The target was tubulin-specific chaperone A from Arthropoda: MADARIRQLKIKTGIVKRLTKEKSVYEKEVEVEKERMAKMKDTGKDEHTLKRQEEVIQDTAQMVPHCQKGILAAYNDLKEVLESVPDLAEKEDRACQI

The starting antibody Fv, numbered sequentially along each chain, was: VH: QVQLVQSGAEVKKPGSSVKVSCKASGYTFTHGPTSWVRQAPGQGLEYLGYIRPVLDETNYNEKFKGRVTITADKSTSTAYMELSSLRSEDTAVYYCARLEREYGMMTGLDVWGQGTMVTVSS VL: DVVMTQSPLSLPVTLGQPASISCRSSQSLVFLDGNNYLNWFQQRPGQSPRRLIYKASNRASGVPDRFSGSGSGTDFTLKISRVEAEDVGVYYCMQSFEEILTFGQGTKLEIK

Computed backbone of the complex, before any changes:
Amino acid sequence: MADARIRQLKIKTGIVKRLTKEKSVYEKEVEVEKERMAKMKDTGKDEHTLKRQEEVIQDTAQMVPHCQKGILAAYNDLKEVLESVPDLAEKEDRACQI
Amino acid sequence: QVQLVQSGAEVKKPGSSVKVSCKASGYTFTHGPTSWVRQAPGQGLEYLGYIRPVLDETNYNEKFKGRVTITADKSTSTAYMELSSLRSEDTAVYYCARLEREYGMMTGLDVWGQGTMVTVSS
Amino acid sequence: DVVMTQSPLSLPVTLGQPASISCRSSQSLVFLDGNNYLNWFQQRPGQSPRRLIYKASNRASGVPDRFSGSGSGTDFTLKISRVEAEDVGVYYCMQSFEEILTFGQGTKLEIK
Repeated sequence: MADARIRQLKIKTGIVKRLTKEKSVYEKEVEVEKERMAKMKDTGKDEHTLKRQEEVIQDTAQMVPHCQKGILAAYNDLKEVLESVPDLAEKEDRACQI
Repeated sequence: QVQLVQSGAEVKKPGSSVKVSCKASGYTFTHGPTSWVRQAPGQGLEYLGYIRPVLDETNYNEKFKGRVTITADKSTSTAYMELSSLRSEDTAVYYCARLEREYGMMTGLDVWGQGTMVTVSS
Repeated sequence: DVVMTQSPLSLPVTLGQPASISCRSSQSLVFLDGNNYLNWFQQRPGQSPRRLIYKASNRASGVPDRFSGSGSGTDFTLKISRVEAEDVGVYYCMQSFEEILTFGQGTKLEIK
């Protein structure tokens, strides 16, 4: 019973770590694509090309709040489980601090 | 239209390798994982693993670890699966599929490619 | 690995009658969020699989309402309220609780 709870906590913690990394990568990609658009404008690319680049920027930018929503949901789930099993929370905290 | 289009059928000799491509269209390839599943003739479905293109992160079924390599090219929205040291029992239809998620948990394979027949014969 | 076991493996059904397929997992599929990570797929002859049900009871987009899923923990059921000719094929359950997905053996549905 306790081992099953620990395994599920590890899965949820892994989800938080992964979504946090994804969010960071999407944020960087948005900045790269904005720089690309600025260069397209400087080199006189046509309106159709610029519009498609704007769509890429917006589509990527949407992923940032999606990741954030998932991180918050996972954090709230973890908080509820850890509050119901205090000994488990201390054990998990010490493992993560290293 | 959301779709996954795979490369064509292949005939291979034992001991060689095969690389199957899977091109995504109608959705943003980097927003989620792409999985690979195979089905031997007359048999059930067997999961090989997935790639998360945004992280360039893979996870493989232990049965195939060391023989399977899953890669992605973000610029062409294409995933690849390579299986090495082929044996006759690797004869199967190989599918790619989009792995859907909700809040990080996996909710299934919602879009499937058409399948690629790989025949390994001596 | 989570082992998925389906029954029956072969299911002849009279057209217009109900059908029921059982799936059992070797481990509970209920996650911390209260959801059951169990999926159902249909594979018509010569076609790729198609997702029918996710999270045990949610119909995927475009799936007719004669398909329903139920169950919790380790025991799950797919029901077809009135079998139609187009329902012929093989049905698979699949767990998505763990990141390496596993399928049941399949249930071949035939019209008798």

All structures here were predicted, and every binding outcome was computed from their interfaces rather than measured.

## Light-chain Glu99

The first mutant had tyrosine in place of light-chain Glu99, which formed a salt bridge with target Arg18. Predicted binding was reduced, so the starting design remained the reference for comparison. The mutant could not be placed reliably on the target, leaving the lost charge pair as only a possible explanation.

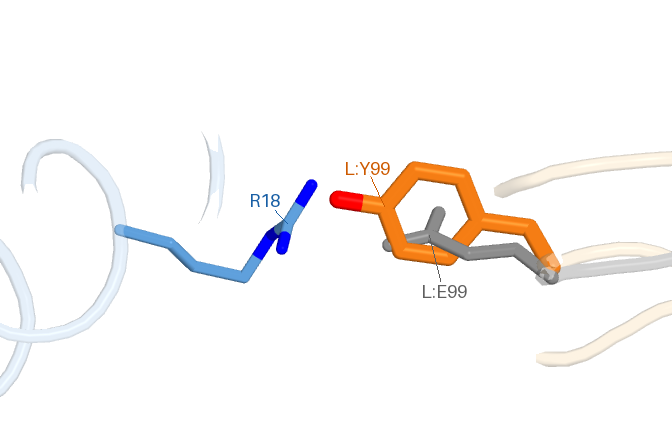
Tyrosine (orange) in place of light-chain Glu99 (gray) beside target Arg18 (blue), with the mutant overlaid on the earlier design's pose. These views use one predicted model apiece and draw its polar contacts as dashes; only those that persist from model to model count as bonds in the text.

## Heavy-chain Met105

Phenylalanine went in place of heavy-chain Met105, which rested against target Ile15. Computed binding went down, and methionine stayed. No dependable binding geometry emerged, though a rigid ring may have fitted this spot less easily than a flexible chain.

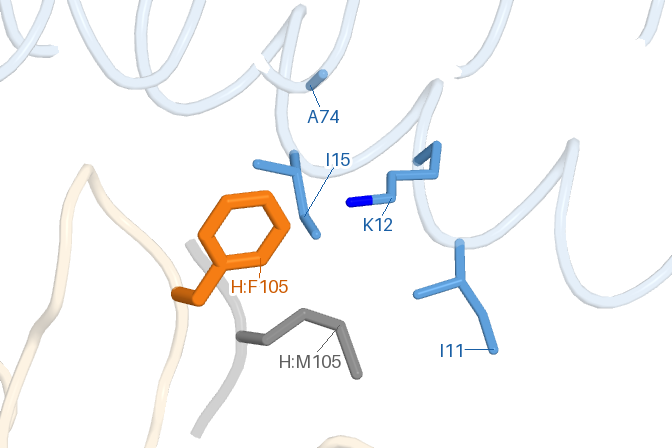
Phenylalanine in place of heavy-chain Met105, with target Ile11, Lys12, Ile15 and Ala74.

## Heavy-chain Arg101 and Tyr103, light-chain Val30

This mutant carried phenylalanine in place of heavy-chain Arg101, and leucine in place of both heavy-chain Tyr103 and light-chain Val30. Arg101 had paired with target Glu22, Tyr103 had covered target Lys69, Gly70 and Ala73, and Val30's backbone had hydrogen-bonded to target Gln8. The modelled interface improved, making this the reference.

Phe101 found no lasting partner, Leu103 lay against target Lys69 and Gly70, and Leu30 kept the backbone bond. Light-chain Gln27 and Ser28 gained hydrogen bonds to target Arg7, while light-chain Glu99 lost its salt bridge. Engaging Arg7 may have helped, but no single substitution could be credited.

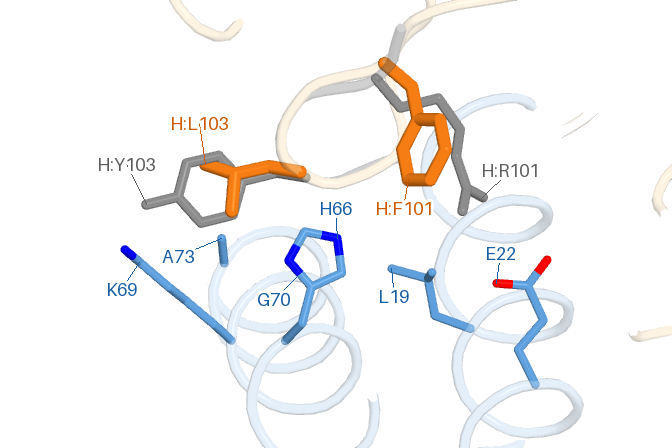
Leucine and phenylalanine in place of heavy-chain Tyr103 and Arg101, with target Glu22, Lys69, Gly70 and Ala73.

## Light-chain Leu32

Threonine was put in place of light-chain Leu32, which touched target Gln8 and Val81 and bonded to Gln8 through its backbone. Predicted affinity increased, and the substitution was carried forward. Thr32 contacted target Gln8 and Lys12 and hydrogen-bonded to the latter, suggesting that a small hydroxyl-bearing residue suited this polar patch. Elsewhere, heavy-chain His31 reached target Tyr26, and light-chain Glu99 regained its bridge to target Arg18.

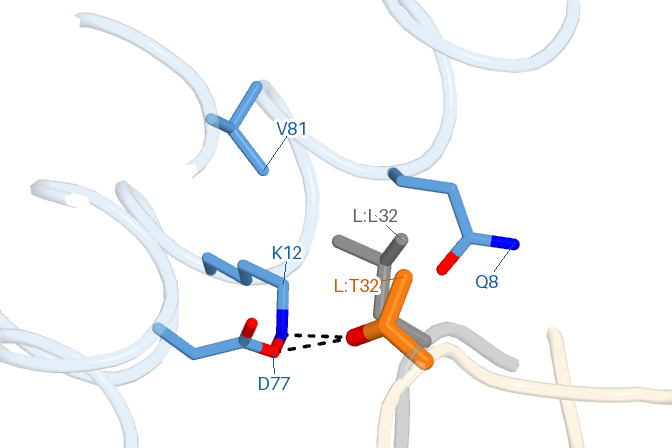
Threonine in place of light-chain Leu32, with target Gln8, Lys12, Asp77 and Val81.

## Heavy-chain Gly104, light-chain Glu99

Next came glutamine in place of heavy-chain Gly104 and tryptophan in place of light-chain Glu99. Both old residues held target Arg18, by a backbone hydrogen bond and a salt bridge respectively. Computed binding went down sharply, and neither substitution was kept.

Gln104 preserved the backbone bond and pressed against target Ile15 and Ala74, but heavy-chain Met105 lost Ile15, and Trp99 made no stable contact. Crowding, the missing charge or both could have outweighed a bridge gained between heavy-chain Lys74 and target Glu29.

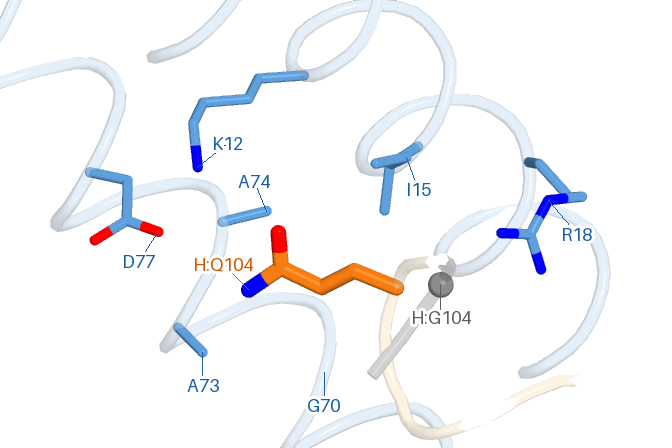
Glutamine in place of heavy-chain Gly104, with target Ile15, Arg18 and Ala74.

## Heavy-chain Arg52 and Phe101

The heavy chain received lysine in place of Arg52 and valine in place of Phe101. Arg52 had bridged to target Glu22 and leaned on target Arg18 despite their shared charge, while Phe101 only grazed Arg18. The modelled interface deteriorated greatly, and the reference stood.

Lys52 kept the bridge and the nearby like charge but lost the packing, and Val101 had no consistent contact. Lysine may have lacked the flat surface that lets arginine lie against another arginine, although valine's effect could not be separated.

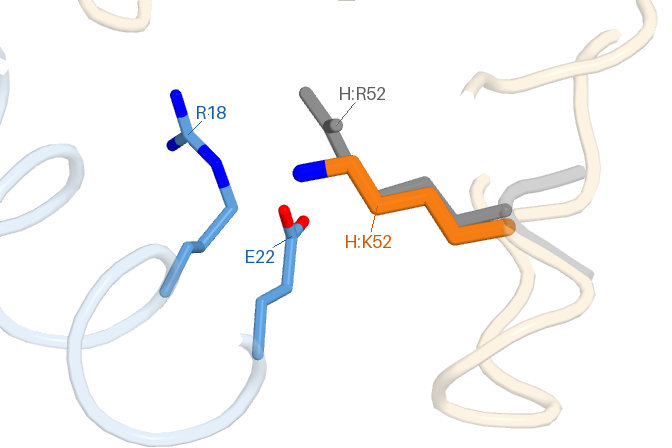
Lysine in place of heavy-chain Arg52, with target Arg18 and Glu22.

## Heavy-chain Gly32, light-chain Phe31

Tyrosine in place of heavy-chain Gly32 accompanied serine in place of light-chain Phe31. The glycine had no regular target partner, whereas the phenylalanine lay across target Gln8, Ile11 and Lys12. Predicted binding was improved, and both substitutions entered the reference.

Ser31 hydrogen-bonded to Lys12, and light-chain Thr32 exchanged that lysine for target Val81. Heavy-chain Leu103 and Met105 picked up target Ala73 and Ile11 respectively. Removing the ring perhaps let the loops settle, but Tyr32 could have contributed indirectly without engaging the target.

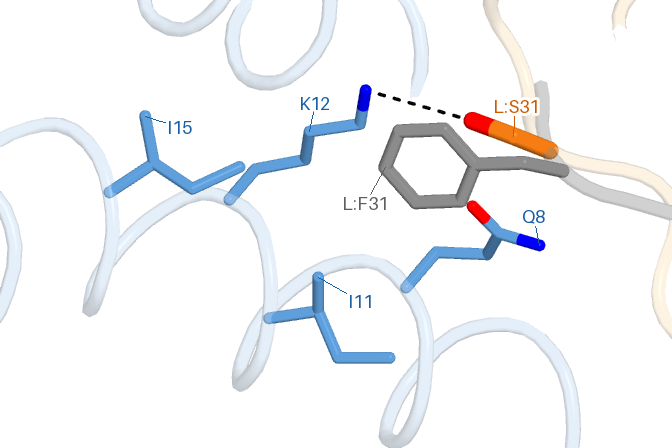
Serine in place of light-chain Phe31, with target Gln8, Ile11, Lys12 and Ile15.

## Histidine at heavy-chain 52

Histidine was tried in place of heavy-chain Arg52, the partner of target Arg18 and Glu22. Predicted binding was essentially unchanged, and arginine was retained. His52 touched and hydrogen-bonded to Glu22, heavy-chain Phe101 settled against Arg18, and heavy-chain Val54 lost Glu22. Relief from charge repulsion may have offset the missing salt bridge.

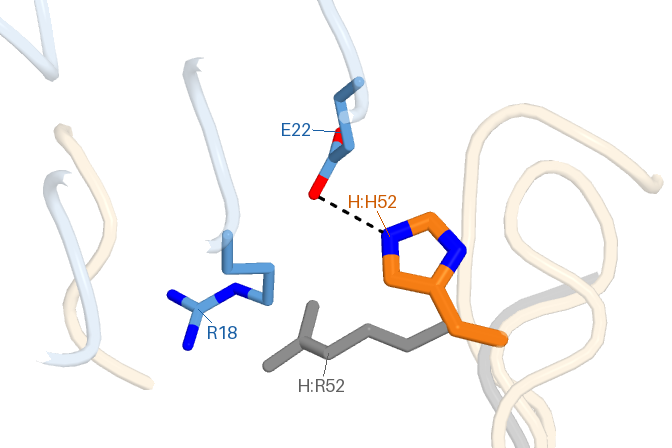
Histidine in place of heavy-chain Arg52, with target Arg18 and Glu22.

## Tyrosine at heavy-chain 52

Another mutant had tyrosine in place of the same Arg52, beside target Arg18 and Glu22. Computed binding held about level, leaving the reference as it was. Tyr52 contacted both residues and hydrogen-bonded to Glu22. Heavy-chain Leu55 and Phe101 gained Arg18, while heavy-chain Thr30 lost its bond to target Tyr26 and Val54 lost Glu22. A polar ring apparently could stand in for arginine.

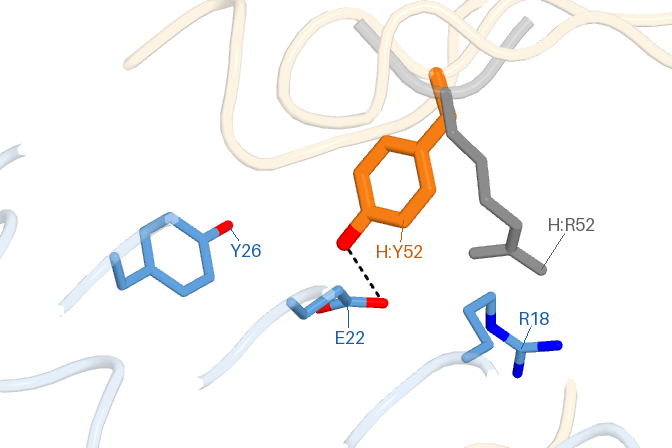
Tyrosine in place of heavy-chain Arg52, with target Arg18, Glu22 and Tyr26.

## Light-chain Glu98

Asparagine went in place of light-chain Glu98, which formed a salt bridge with target Arg7. Predicted affinity hardly moved, and the substitution was not adopted. Asn98 merely brushed target Ile11, and light-chain Phe97 came off Arg7. The bridge therefore seemed to add little, as is common for charge pairs that compete with water.

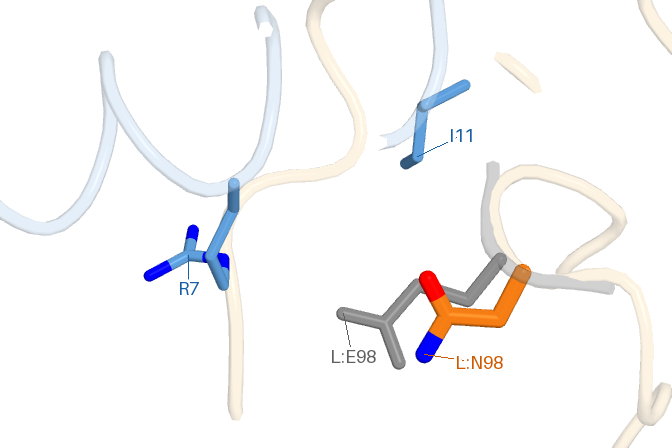
Asparagine in place of light-chain Glu98, with target Arg7 and Ile11.

## Heavy-chain Leu55, light-chain Asp33 and Glu98

This mutant combined arginine in place of both heavy-chain Leu55 and light-chain Asp33 with tyrosine in place of light-chain Glu98. Leu55 had rested on target Lys21 and Glu22, Asp33 had paired with target Lys12 near target Asp77, and Glu98 had paired with target Arg7. Predicted affinity decreased steeply, and the set was dropped.

Arg33 bridged to Asp77 instead, and Tyr98 lay against target Arg7 and Ile11. Arg55 brought positive charge beside Lys21, which lost its bridge to heavy-chain Glu57. Disrupted charge pairing was a plausible cause, though not traceable to one substitution.

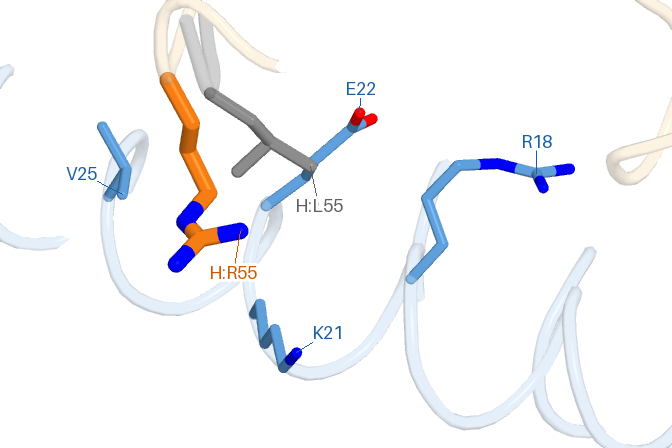
Arginine in place of heavy-chain Leu55, with target Arg18, Lys21, Glu22 and Val25.

## Light-chain Asp33

Glutamate was introduced in place of light-chain Asp33, which bridged to target Lys12 close to the like-charged target Asp77. The modelled interface fared about the same, so aspartate stayed. Glu33 reproduced both the attraction and the repulsion, suggesting that the acid's length mattered little.

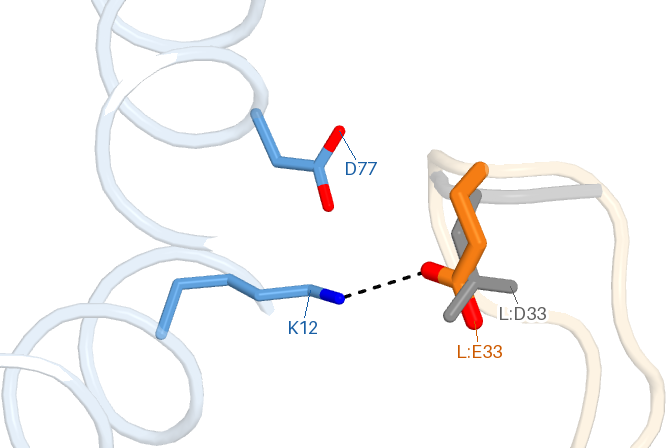
Glutamate in place of light-chain Asp33, with target Lys12 and Asp77.

## Heavy-chain His31 and Leu103, light-chain Thr32

Here arginine stood in place of heavy-chain His31, glycine in place of heavy-chain Leu103, and serine in place of light-chain Thr32. His31 had touched target Tyr26, Asp59 and Met63; Leu103, target Lys69, Gly70 and Ala73; and Thr32, target Gln8 and Val81. Predicted binding was greatly reduced, and the reference was retained.

Arg31 formed a salt bridge with Asp59 but left Tyr26, Gly103 only skimmed the target, and Ser32 hydrogen-bonded to Gln8 without reaching Val81. Each site gave up packing, which the new polar contacts probably could not replace.

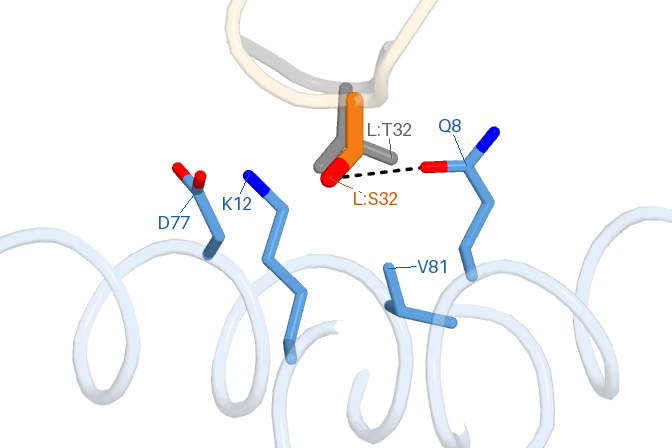
Serine in place of light-chain Thr32, with target Gln8, Lys12, Asp77 and Val81.

## Heavy-chain Leu55 and Phe101, light-chain Ser31

The substitutions were tyrosine in place of heavy-chain Leu55, arginine in place of heavy-chain Phe101, and threonine in place of light-chain Ser31. Leu55 had contacted target Lys21 and Glu22, Phe101 had grazed target Arg18, and Ser31 had hydrogen-bonded to target Lys12. Computed binding stayed roughly where it was, and none was carried forward.

Tyr55 kept leucine's partners and Arg101 bridged to Glu22, but Thr31 lost the hydrogen bond. Heavy-chain Glu57 and Gly104 also lost their bonds to Lys21 and Arg18 respectively, so gains and losses may have cancelled.

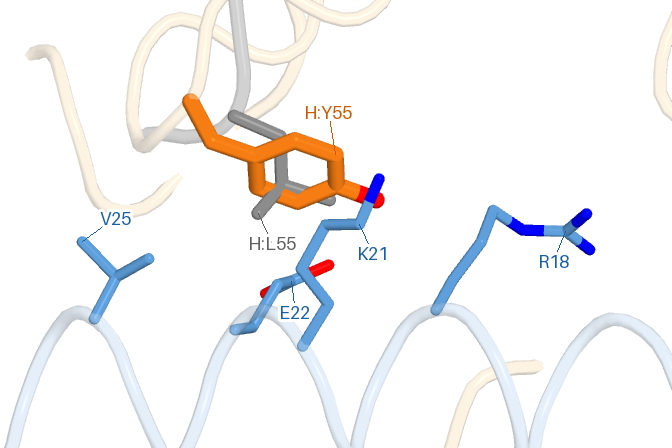
Tyrosine in place of heavy-chain Leu55, with target Arg18, Lys21, Glu22 and Val25.

## Heavy-chain Phe101

Glutamate went in place of heavy-chain Phe101, which made only glancing contact with target Arg18. Computed binding went up, and this mutant became the reference. Glu101 formed a salt bridge with Arg18 while the other contacts held. That pairing likely explained the gain, and the acid may also have eased repulsion between Arg18 and heavy-chain Arg52.

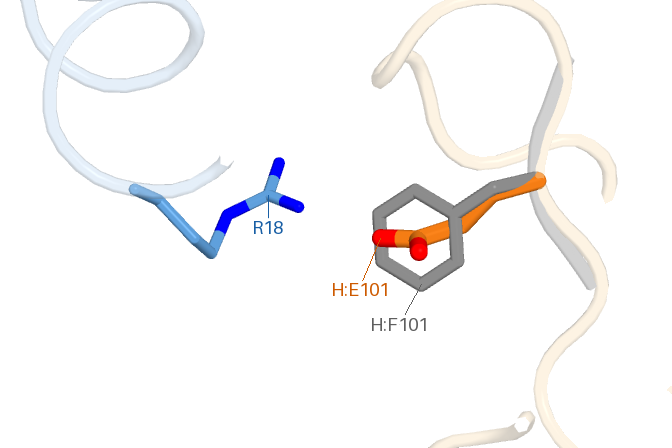
Glutamate in place of heavy-chain Phe101, with target Arg18.

## Heavy-chain Gly104

Leucine was tested in place of heavy-chain Gly104, whose backbone hydrogen-bonded to target Arg18. The modelled interface deteriorated severely, and glycine was kept.

Leu104 contacted target Lys12, Ile15, Gly70, Ala73 and Ala74, but the backbone bond disappeared. Heavy-chain Met105 lost target Ile11 and Ile15, and light-chain Asp33 lost Lys12. As with glutamine here, the added side chain appeared to displace a useful neighbour.

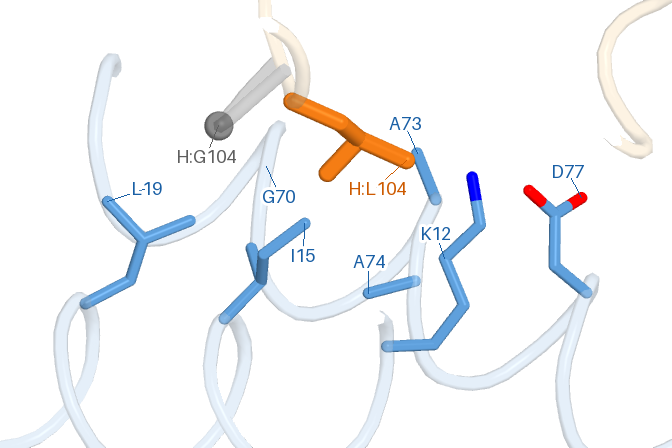
Leucine in place of heavy-chain Gly104, with target Lys12, Ile15, Gly70, Ala73 and Ala74.

## Heavy-chain Leu103, light-chain Ser31 and Thr32

Glycine in place of heavy-chain Leu103 came with phenylalanine in place of light-chain Ser31 and serine in place of light-chain Thr32. Leu103 had covered target Lys69, Gly70 and Ala73, Ser31 had bonded to target Lys12, and Thr32 had touched target Gln8, Asp77 and Val81. Predicted affinity decreased, so the reference stood.

Gly103 scarcely reached the target, Phe31 lay on target Gln8, Ile11 and Lys12, and Ser32 hydrogen-bonded to Gln8 and Lys12. Light-chain Asp33 lost its salt bridge. Reduced packing again seemed a likely contributor, although the substitutions were not isolated.

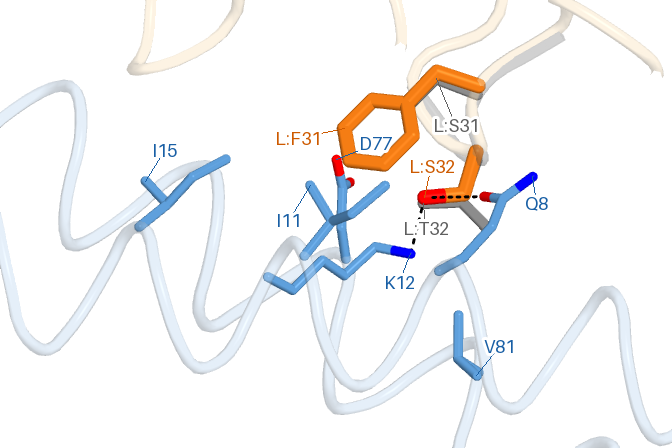
Serine and phenylalanine in place of light-chain Thr32 and Ser31, with target Gln8, Ile11, Lys12, Asp77 and Val81.

## What the predictions favored

The best design overall was the mutant with heavy-chain Glu101: VH: QVQLVQSGAEVKKPGSSVKVSCKASGYTFTHYPTSWVRQAPGQGLEYLGYIRPVLDETNYNEKFKGRVTITADKSTSTAYMELSSLRSEDTAVYYCARLEEELGMMTGLDVWGQGTMVTVSS VL: DVVMTQSPLSLPVTLGQPASISCRSSQSLLSTDGNNYLNWFQQRPGQSPRRLIYKASNRASGVPDRFSGSGSGTDFTLKISRVEAEDVGVYYCMQSFEEILTFGQGTKLEIK

It differed from the start by heavy-chain Tyr32, Glu101 and Leu103 and light-chain Leu30, Ser31 and Thr32. Its interface was confidently modelled, and predicted binding was greatly improved over the start.

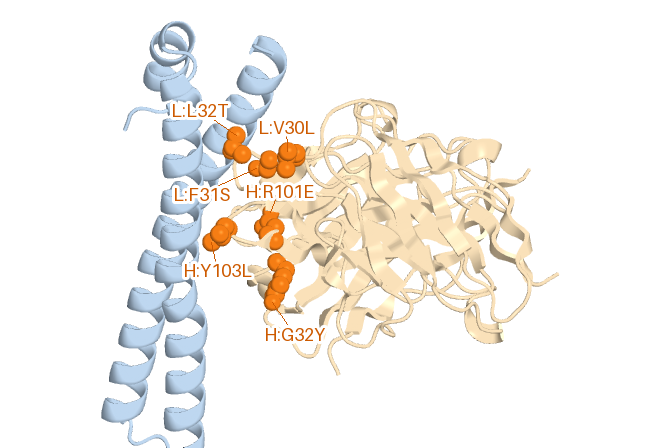
The whole final complex, with the target pale blue, the binder pale orange and side chains that differ from the start as orange spheres.

The predictions favored acids facing the target's basic helical surface: heavy-chain Glu101 at Arg18, heavy-chain Glu57 at Lys21, and either acid at light-chain 33 for Lys12. Light-chain Glu98 was dispensable, whereas both mutants with an aromatic at light-chain 99 fared worse. Heavy-chain 52 accepted arginine, histidine or tyrosine, all flat groups able to bond to target Glu22.

Around target Gln8 and Lys12, the models preferred small polar residues, with firmer evidence for light-chain Thr32 than for Ser31. They also favored keeping the packing of heavy-chain Met105 on target Ile11 and Ile15, heavy-chain Leu103 near target Gly70, and heavy-chain His31 and Val54 around target Tyr26.

The clearest things to avoid were bulk at heavy-chain Gly104 and phenylalanine at heavy-chain 105. Arginine at heavy-chain 31 or 55, lysine at heavy-chain 52 and glycine at heavy-chain 103 also accompanied lower predicted binding, but were tested only alongside other substitutions.